# Antibody recognition of a bacterial glyoxalase-family enzyme

The target was a bacterial catechol 2,3-dioxygenase-like enzyme of the lactoylglutathione lyase family. Its site combined strands bearing hydrophobic and charged side chains with loops rich in glycine, proline and aspartate. The binder was an antibody Fv, numbered sequentially along each chain. All structures and binding effects described here were computed, and none was measured.

Target: MLKKLMFVTIYVSDQDRALAFYTEKLGLEKVADNPGPDGRFLTVAASDRSVQIVLWPGDPGQGPVGVAPGPVFIESDDLRKEFDVLRSRGVRFVEPEPLDYAFGVRATALDPDGNRIELRQPKRG

Starting design: VH: QVQLQQPGSELVRPGASVKLSCKASGYTFTGLYMHWVKQRPGQGLEWIGNIQPYNGKTNYNEKFKRKATLTVDTSSNTAYMELSSLTSEDSAVYFCTVAQRKYWGQGTSVTVSS VL: DVVMTQTPLSLPVSLGDQASISCRSSQSIVDGFGYDSLHWYLQKPGQSPKLLIYKADFRESGVPDRFSGSGSGTDFTLKISRVEAEDLGVYFCSQGLVVPVTFGGGTKLEIK

Folding the sequences together gives this model.
């Protein structure tokens, strides 16, 4: 089933300025900070770490630009089953079937406006 | 719609410098890294480096670190690459590209002629 | 540097054939989201590269569904199910995880 949000992406023009706001003003914790040619993989979370906020370069307050990650990532406990259920309800997907990837199983749903909703089944320990 | 405008060609002499421009529109200029890519005739693509427009910080391919200098002018939404000490090896098409290299300029053909 | 190795270098085809191009990275290019940071481009003579497939298997908007990408970790494939005349040109793969960004050497898709 779809169980919880994993990531929410906020698009920012200045990742350092955003990091300072979310940590120093809002009191969130930095969780990940990995360099890359298009931006840092930079996340913050509240102390329970139930959801990570991704601070990604882009148009502030807007959706993704280019091939930037989608704004919403949702965890499923059985994505292959959930994929079939959602398709029977008329949900469109980018992929013809869920795909194995490094962190488990993934699929990309599309809302009626074409916004990407990233579905993930994490590997079990 | 995202557009990157580059001049079509530059003819330069060996030992000189040239400053190539890339004028951006259709997105928030300070929000995305600007990249530069070299392509010699009949050859593949080489990444030169990138620049973060909001702070001017750069990453260079080590191969180009003493060849290229990347800058931006945020008041005109324009990125620049200066190539120094030009030789025939620098004759190539130079592209600017943004948004994880989805959008590309048309390229500037630089010819270094002795 | 991450080395991107493409094969073949030249791929002669007849129109309507299936085409398959391989790209191998010298190390894993999986990002923090778990996506493979592997992109495919088509470059036609006198033009800039055009993005076809991003993150190994996502088709870019406006790209025909006869193009598909697959693979993970270090081994990736671009397939064209039925080659058309507009598909001819040079194909490049690229990794976008690690500085410097690197490209495969290219595969020229051409008529037999």
């Amino acid at each position: 089933m779809l169980k919880k949000l994993m990531f929410v992406t906020i698009y920012v023009s200045d990742q350092d300025r955003a990091l300072a706001f979310y940590t120093e003003k809002l009191g969130l914790e930095k969780v990940a900070d990995n360099p890359g040619p298009d931006g840092r993989f930079l996340t913050v979370a509240a102390s329970d770490r139930s959801v990570q906020i991704v601070l990604w370069p882009g148009d502030p307050g807007q959706g993704p630009v280019g091939v930037a990650p989608g704004p919403v990532f949702i965890e499923s406990d059985d994505l292959r089953k959930e994929f079939d259920v959602l398709r029977s309800r008329g949900v469109r997907f980018v992929e013809p079937e869920p795909l194995d990837y490094a962190f488990g199983v993934r699929a990309t749903a599309l809302d009626p406006d074409g916004n990407r909703i990233e579905l993930r089944q994490p590997k079990r320990g | 719609q995202v557009q990157l405008q580059q001049p079509g060609s530059e003819l330069v002499r060996p030992g000189a410098s040239v400053k190539l421009s890339c004028k951006a529109s259709g997105y928030t200029f300070t929000g995305l890294y600007m990249h530069w890519v070299k392509q010699r005739p009949g050859q593949g693509l080489e990444w030169i480096g990138n620049i973060q427009p909001y702070n001017g910080k750069t990453n260079y391919n080590e191969k180009f670190k003493r060849k290229a200098t990347l800058t931006v002018d945020t008041s005109s939404n324009t990125a620049y690459m200066e190539l120094s000490s030009l030789t025939s090896e620098d004759s190539a098409v130079y592209f600017c590209t943004v948004a994880q290299r989805k959008y590309w300029g048309q390229g500037t053909s630089v010819t270094v002629s002795s | 540097d991450v080395v991107m190795t493409q094969t073949p270098l030249s791929l002669p085809v007849s129109l309507g054939d299936q085409a398959s191009i391989s790209c191998r990275s010298s190390q894993s290019i999986v990002d923090g989201f778990g996506y493979d940071s592997l992109h495919w481009y088509l470059q036609k003579p006198g033009q800039s590269p055009k993005l076809l497939i991003y993150k190994a298997d996502f088709r870019e908007s406006g790209v025909p569904d006869r193009f598909s990408g697959s693979g993970s970790g270090t081994d990736f494939t671009l397939k064209i199910s039925r080659v058309e005349a507009e598909d001819l040109g040079v194909y490049f793969c690229s990794q976008g995880l690690v500085v410097p960004v690197t490209f495969g050497g290219g595969t020229k898709l051409e008529i037999k």

## Heavy CDR-H1 and the target loops

In the first trial, heavy G31L was predicted to be harmful. The glycine had formed a backbone hydrogen bond with target G58. Leucine rested against target V65 instead, and heavy T28 stopped packing against target D59. A side chain here probably disturbed the close approach of the backbones.

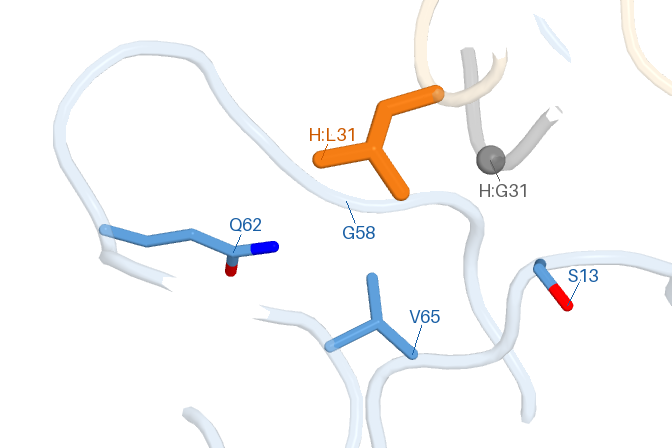
Heavy G31L near target G58 and V65, with the old side chain gray, the new one orange and target residues blue. Dashes in these pictures mark polar contacts in a single prediction; the description keeps to bonds found in a majority of the models.

With heavy H35R, predicted affinity decreased sharply. Histidine had lain against target P37, hydrogen-bonding to its backbone and to target D38. The arginine variant could not be placed confidently on the target. Although its charge complemented D38, arginine may have been too long for this position.

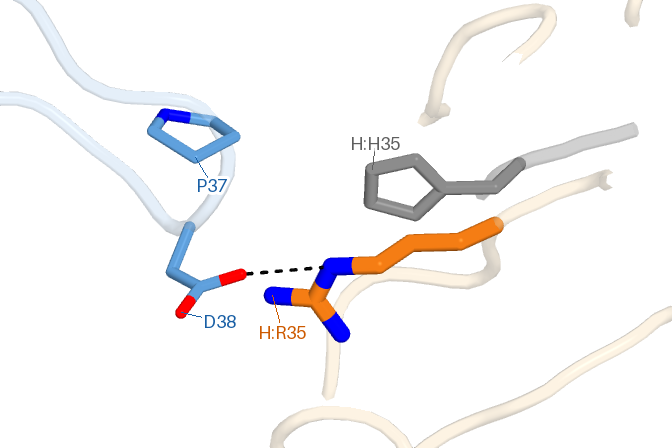
Heavy H35R with target P37 and D38.

## The rim of the interface

Light G34E, in CDR-L1, was predicted to be helpful and was kept. Glycine had only grazed target Y101, A102 and F103, whereas glutamate packed against F103. Light V30 also shifted onto F103, and light Y35 onto Y101, suggesting that the side chain helped seat CDR-L1 against this aromatic loop.

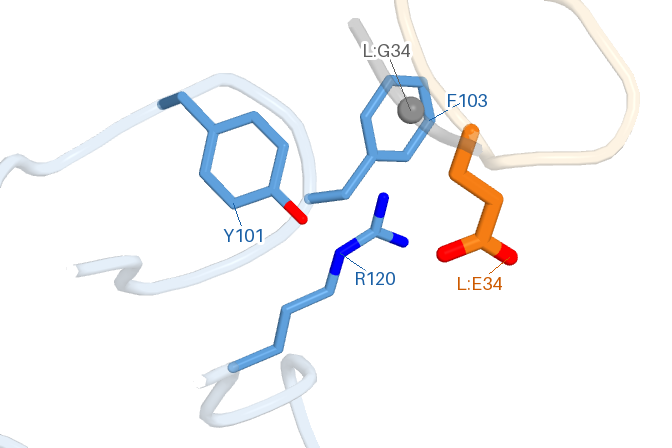
Light G34E with target Y101, F103 and R120.

The modelled interaction got stronger with heavy Y27K, which joined the best design so far. Tyrosine had merely brushed target D59, and lysine did no more at target Q62. The benefit was probably indirect: heavy T30 and G31 formed hydrogen bonds to D59, replacing those from heavy T28 to D59 and from G31 to target G58.

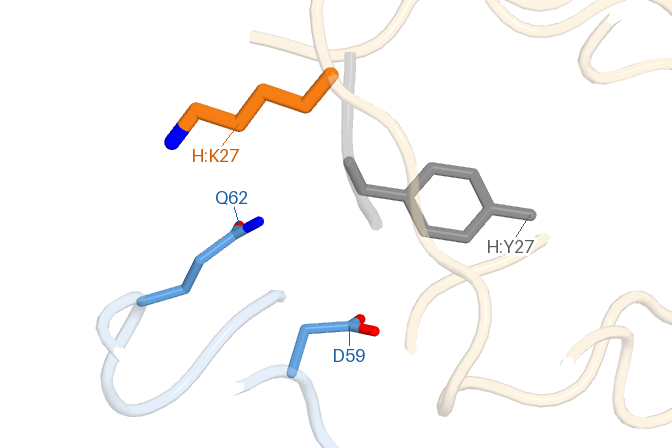
Heavy Y27K with target D59 and Q62.

Light F58H, in CDR-L2, was predicted to be harmless but no improvement, so phenylalanine stayed. Both rings packed against target R106. Histidine added a hydrogen bond to it, perhaps offset by light Y35 losing contact with target F73.

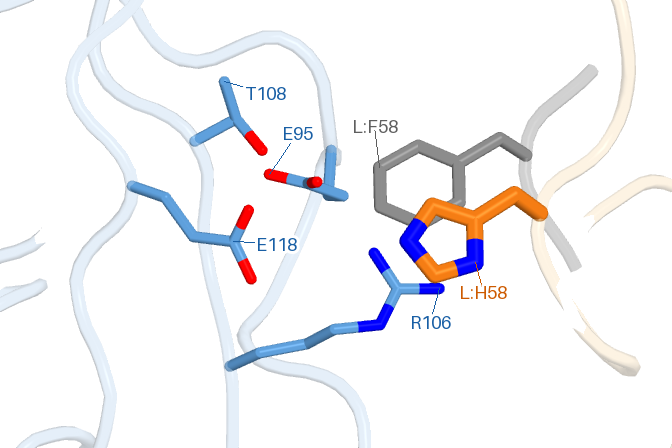
Light F58H with target E95, R106, T108 and E118.

## Around the target's P37 and V65 loops

Heavy Q100Y, in CDR-H3, was computed to be unfavorable. Glutamine had hydrogen-bonded to the backbone of target V67 and A68. Tyrosine kept the packing but bonded instead to target W56 and the P57 backbone, while heavy K102 left target G66. The amide seemed better suited to holding this loop.

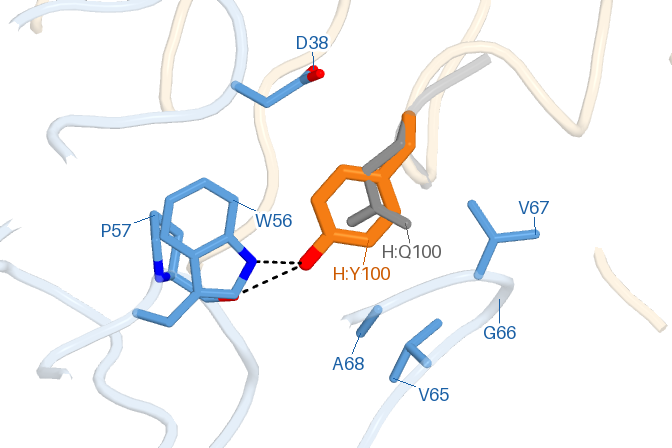
Heavy Q100Y with target W56, P57, V67 and A68.

Predicted affinity decreased with heavy L32E. Leucine had made a hydrophobic contact with target V65. Glutamate lay against target G58, close to the like charge of D59. Repulsion and the lost leucine contact probably outweighed a new salt bridge between heavy K27 and D59.

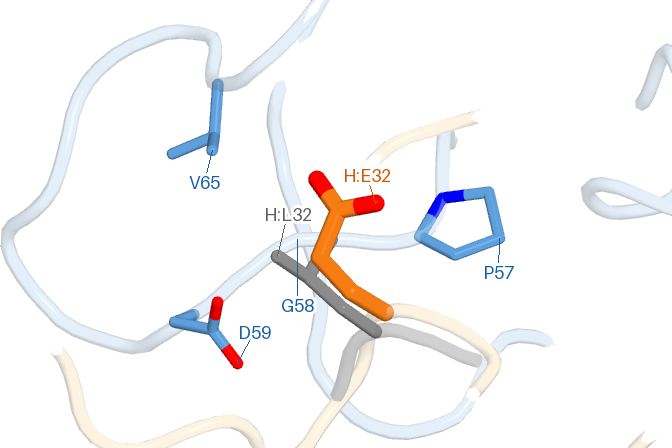
Heavy L32E with target G58, D59 and V65.

The next trial combined heavy Y33A with light E34G, and the modelled interaction got much weaker. Heavy Y33 had covered target D38 and G39, where alanine made no lasting contact. Light E34 had packed against target F103 and, in this model, formed a salt bridge with R120; glycine kept neither interaction. This trial could not apportion the loss between the mutations.

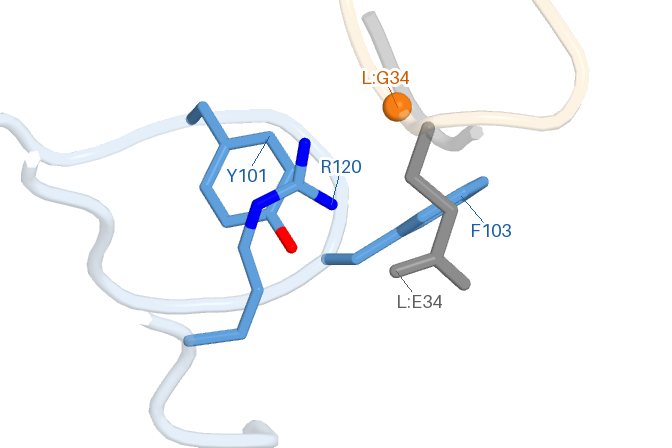
Light E34G with target Y101, F103 and R120.

Heavy K102P was predicted to be very harmful. Lysine had rested on target G66, but proline made no consistent contact. Heavy L32 also lost target V65, and heavy Q100 lost D38. Proline's constrained backbone may have reshaped CDR-H3 and unsettled its neighbors.

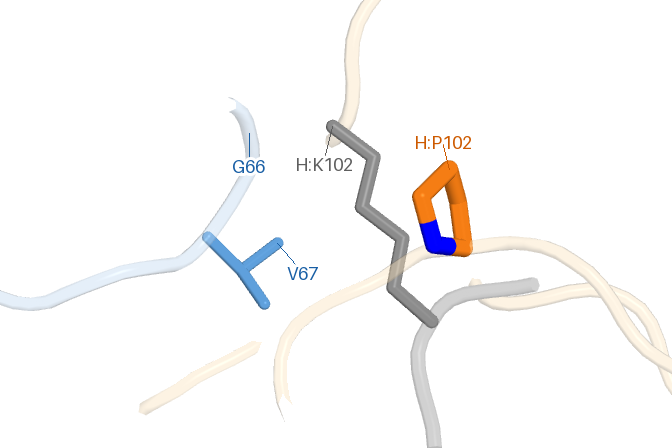
Heavy K102P with target G66 and V67.

Light V101K, in CDR-L3, was computed to be strongly unfavorable. Like valine, lysine packed against target P37, and it added a salt bridge with D38. However, heavy Q100 lost its hydrogen bonds to the backbone of target V67 and A68. The long, charged side chain may have crowded a region where heavy H35 and R101 already served D38.

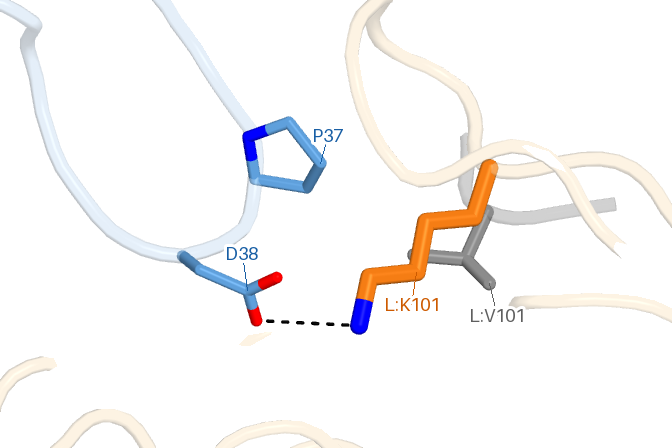
Light V101K with target P37 and D38.

Predicted affinity increased when heavy T28R and heavy A99G were made together, and both were carried forward. Threonine had by then scarcely reached the target, whereas the arginine residue made a backbone hydrogen bond to target Q62. Glycine gave up alanine's packing against target V65, but heavy K102 gained V67 and heavy Y103 gained G66. CDR-H3 may have settled closer, though neither mutation was tested alone.

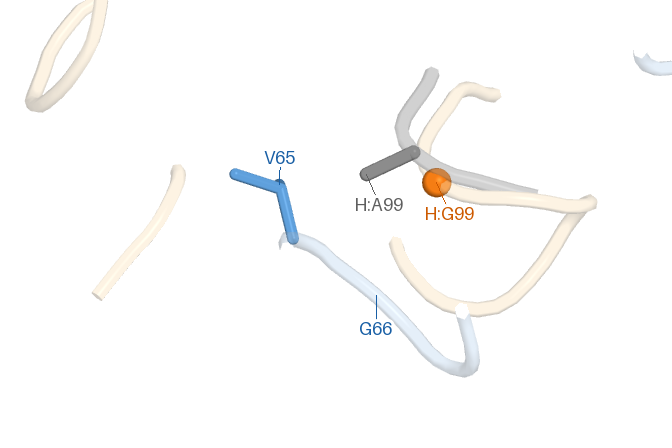
Heavy A99G with target V65 and G66.

## The hydrophobic patch and the flanking loops

Light F33M made the modelled interaction weaker. Phenylalanine in CDR-L1 had packed against target F7, F41, V54, P69 and F73, with a backbone hydrogen bond to R120. Methionine retained all of these, so the contacts alone did not explain the loss. A rigid ring may fit this aromatic patch better than a flexible chain.

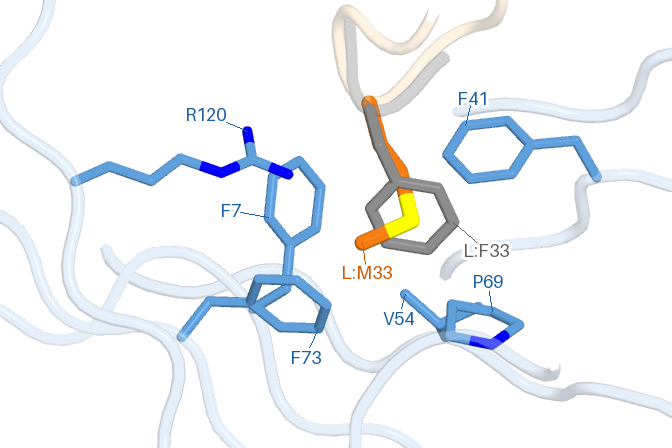
Light F33M with target F7, F41, V54, P69, F73 and R120.

Heavy L32Y was computed to be unfavorable. Tyrosine kept leucine's contact with target V65, hydrogen-bonded to its backbone and reached target P57 and G58. These additions left the decline unexplained. Taken with the glutamate result, it suggested a preference for a moderately sized, nonpolar side chain.

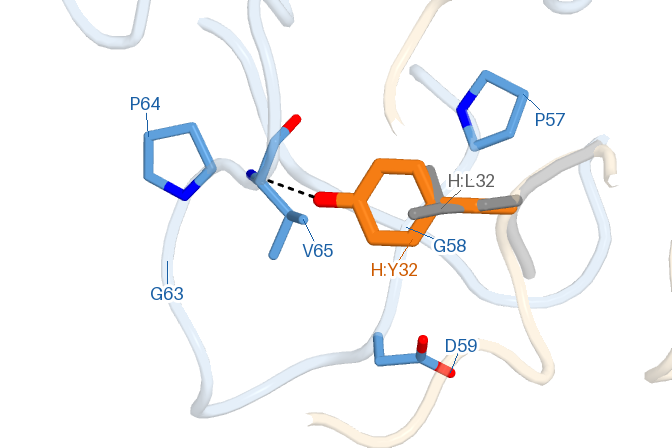
Heavy L32Y with target P57, G58 and V65.

Light E34G, this time alone, brought a large decrease in predicted affinity. Packing against target F103 dwindled to a glancing touch, and across the interface heavy R28 and T30 lost their hydrogen bonds to target Q62 and D59. Glutamate thus appeared to steady the whole pose, and its removal could have accounted for the earlier loss alongside heavy Y33A.

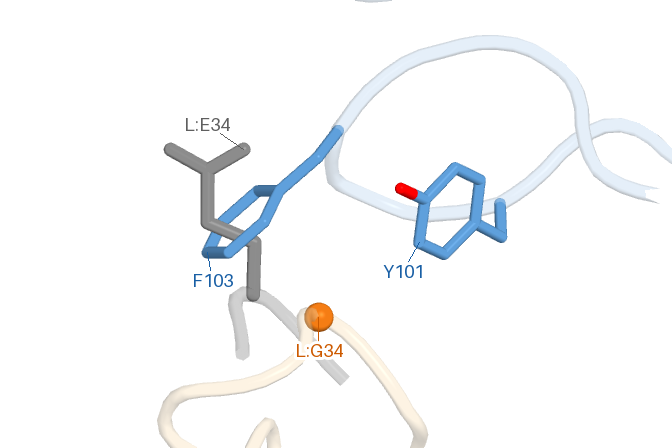
Light E34G with target Y101 and F103.

Light F33V was predicted to be severely harmful. Valine kept the backbone hydrogen bond to target R120 and still met F7, F41 and F73, but fell short of V54 and P69. It fared worse than methionine had, suggesting that reach mattered as well as ring shape.

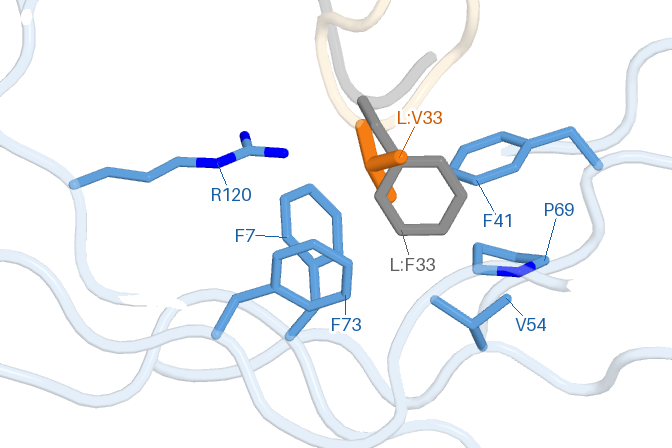
Light F33V with target F7, F41, V54, P69, F73 and R120.

## The interface as a whole

The best design overall carried heavy Y27K, T28R and A99G with light G34E. Its predicted affinity was far higher than that of the starting design, and its interface was modelled with confidence.

Final design: VH: QVQLQQPGSELVRPGASVKLSCKASGKRFTGLYMHWVKQRPGQGLEWIGNIQPYNGKTNYNEKFKRKATLTVDTSSNTAYMELSSLTSEDSAVYFCTVGQRKYWGQGTSVTVSS VL: DVVMTQTPLSLPVSLGDQASISCRSSQSIVDGFEYDSLHWYLQKPGQSPKLLIYKADFRESGVPDRFSGSGSGTDFTLKISRVEAEDLGVYFCSQGLVVPVTFGGGTKLEIK

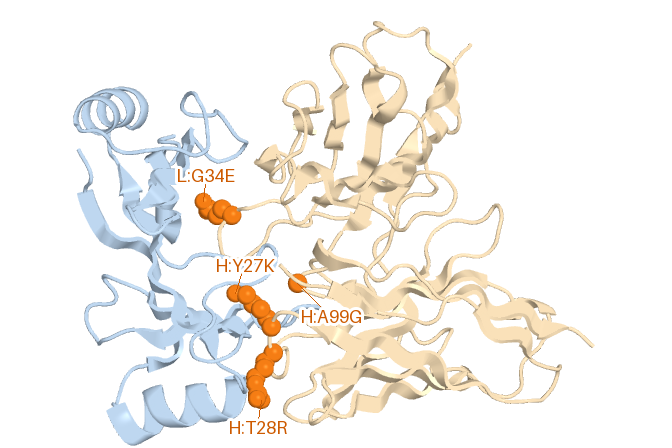
The final complex, with the target pale blue, the binder pale orange and side chains differing from the start as orange spheres.

On the light chain, the predictions favored phenylalanine at 33 to fill the target's hydrophobic patch, glutamate at 34 against target F103, and a compact valine at 101 against target P37. Either phenylalanine or histidine served at light 58.

On the heavy chain, they favored histidine at 35 for target P37 and D38, glutamine at 100 for the backbone of target V67 and A68, and leucine at 32 against target V65. Glycine at 31 and lysine at 27 and 102 were also preferred, as was the pairing of arginine at 28 with glycine at 99.

The predictions disfavored long basic side chains at heavy 35 or light 101, an acid facing target D59, proline at heavy 102, glycine at light 34 and a smaller residue at light 33. An added hydrogen bond or salt bridge was not enough when it displaced existing contacts.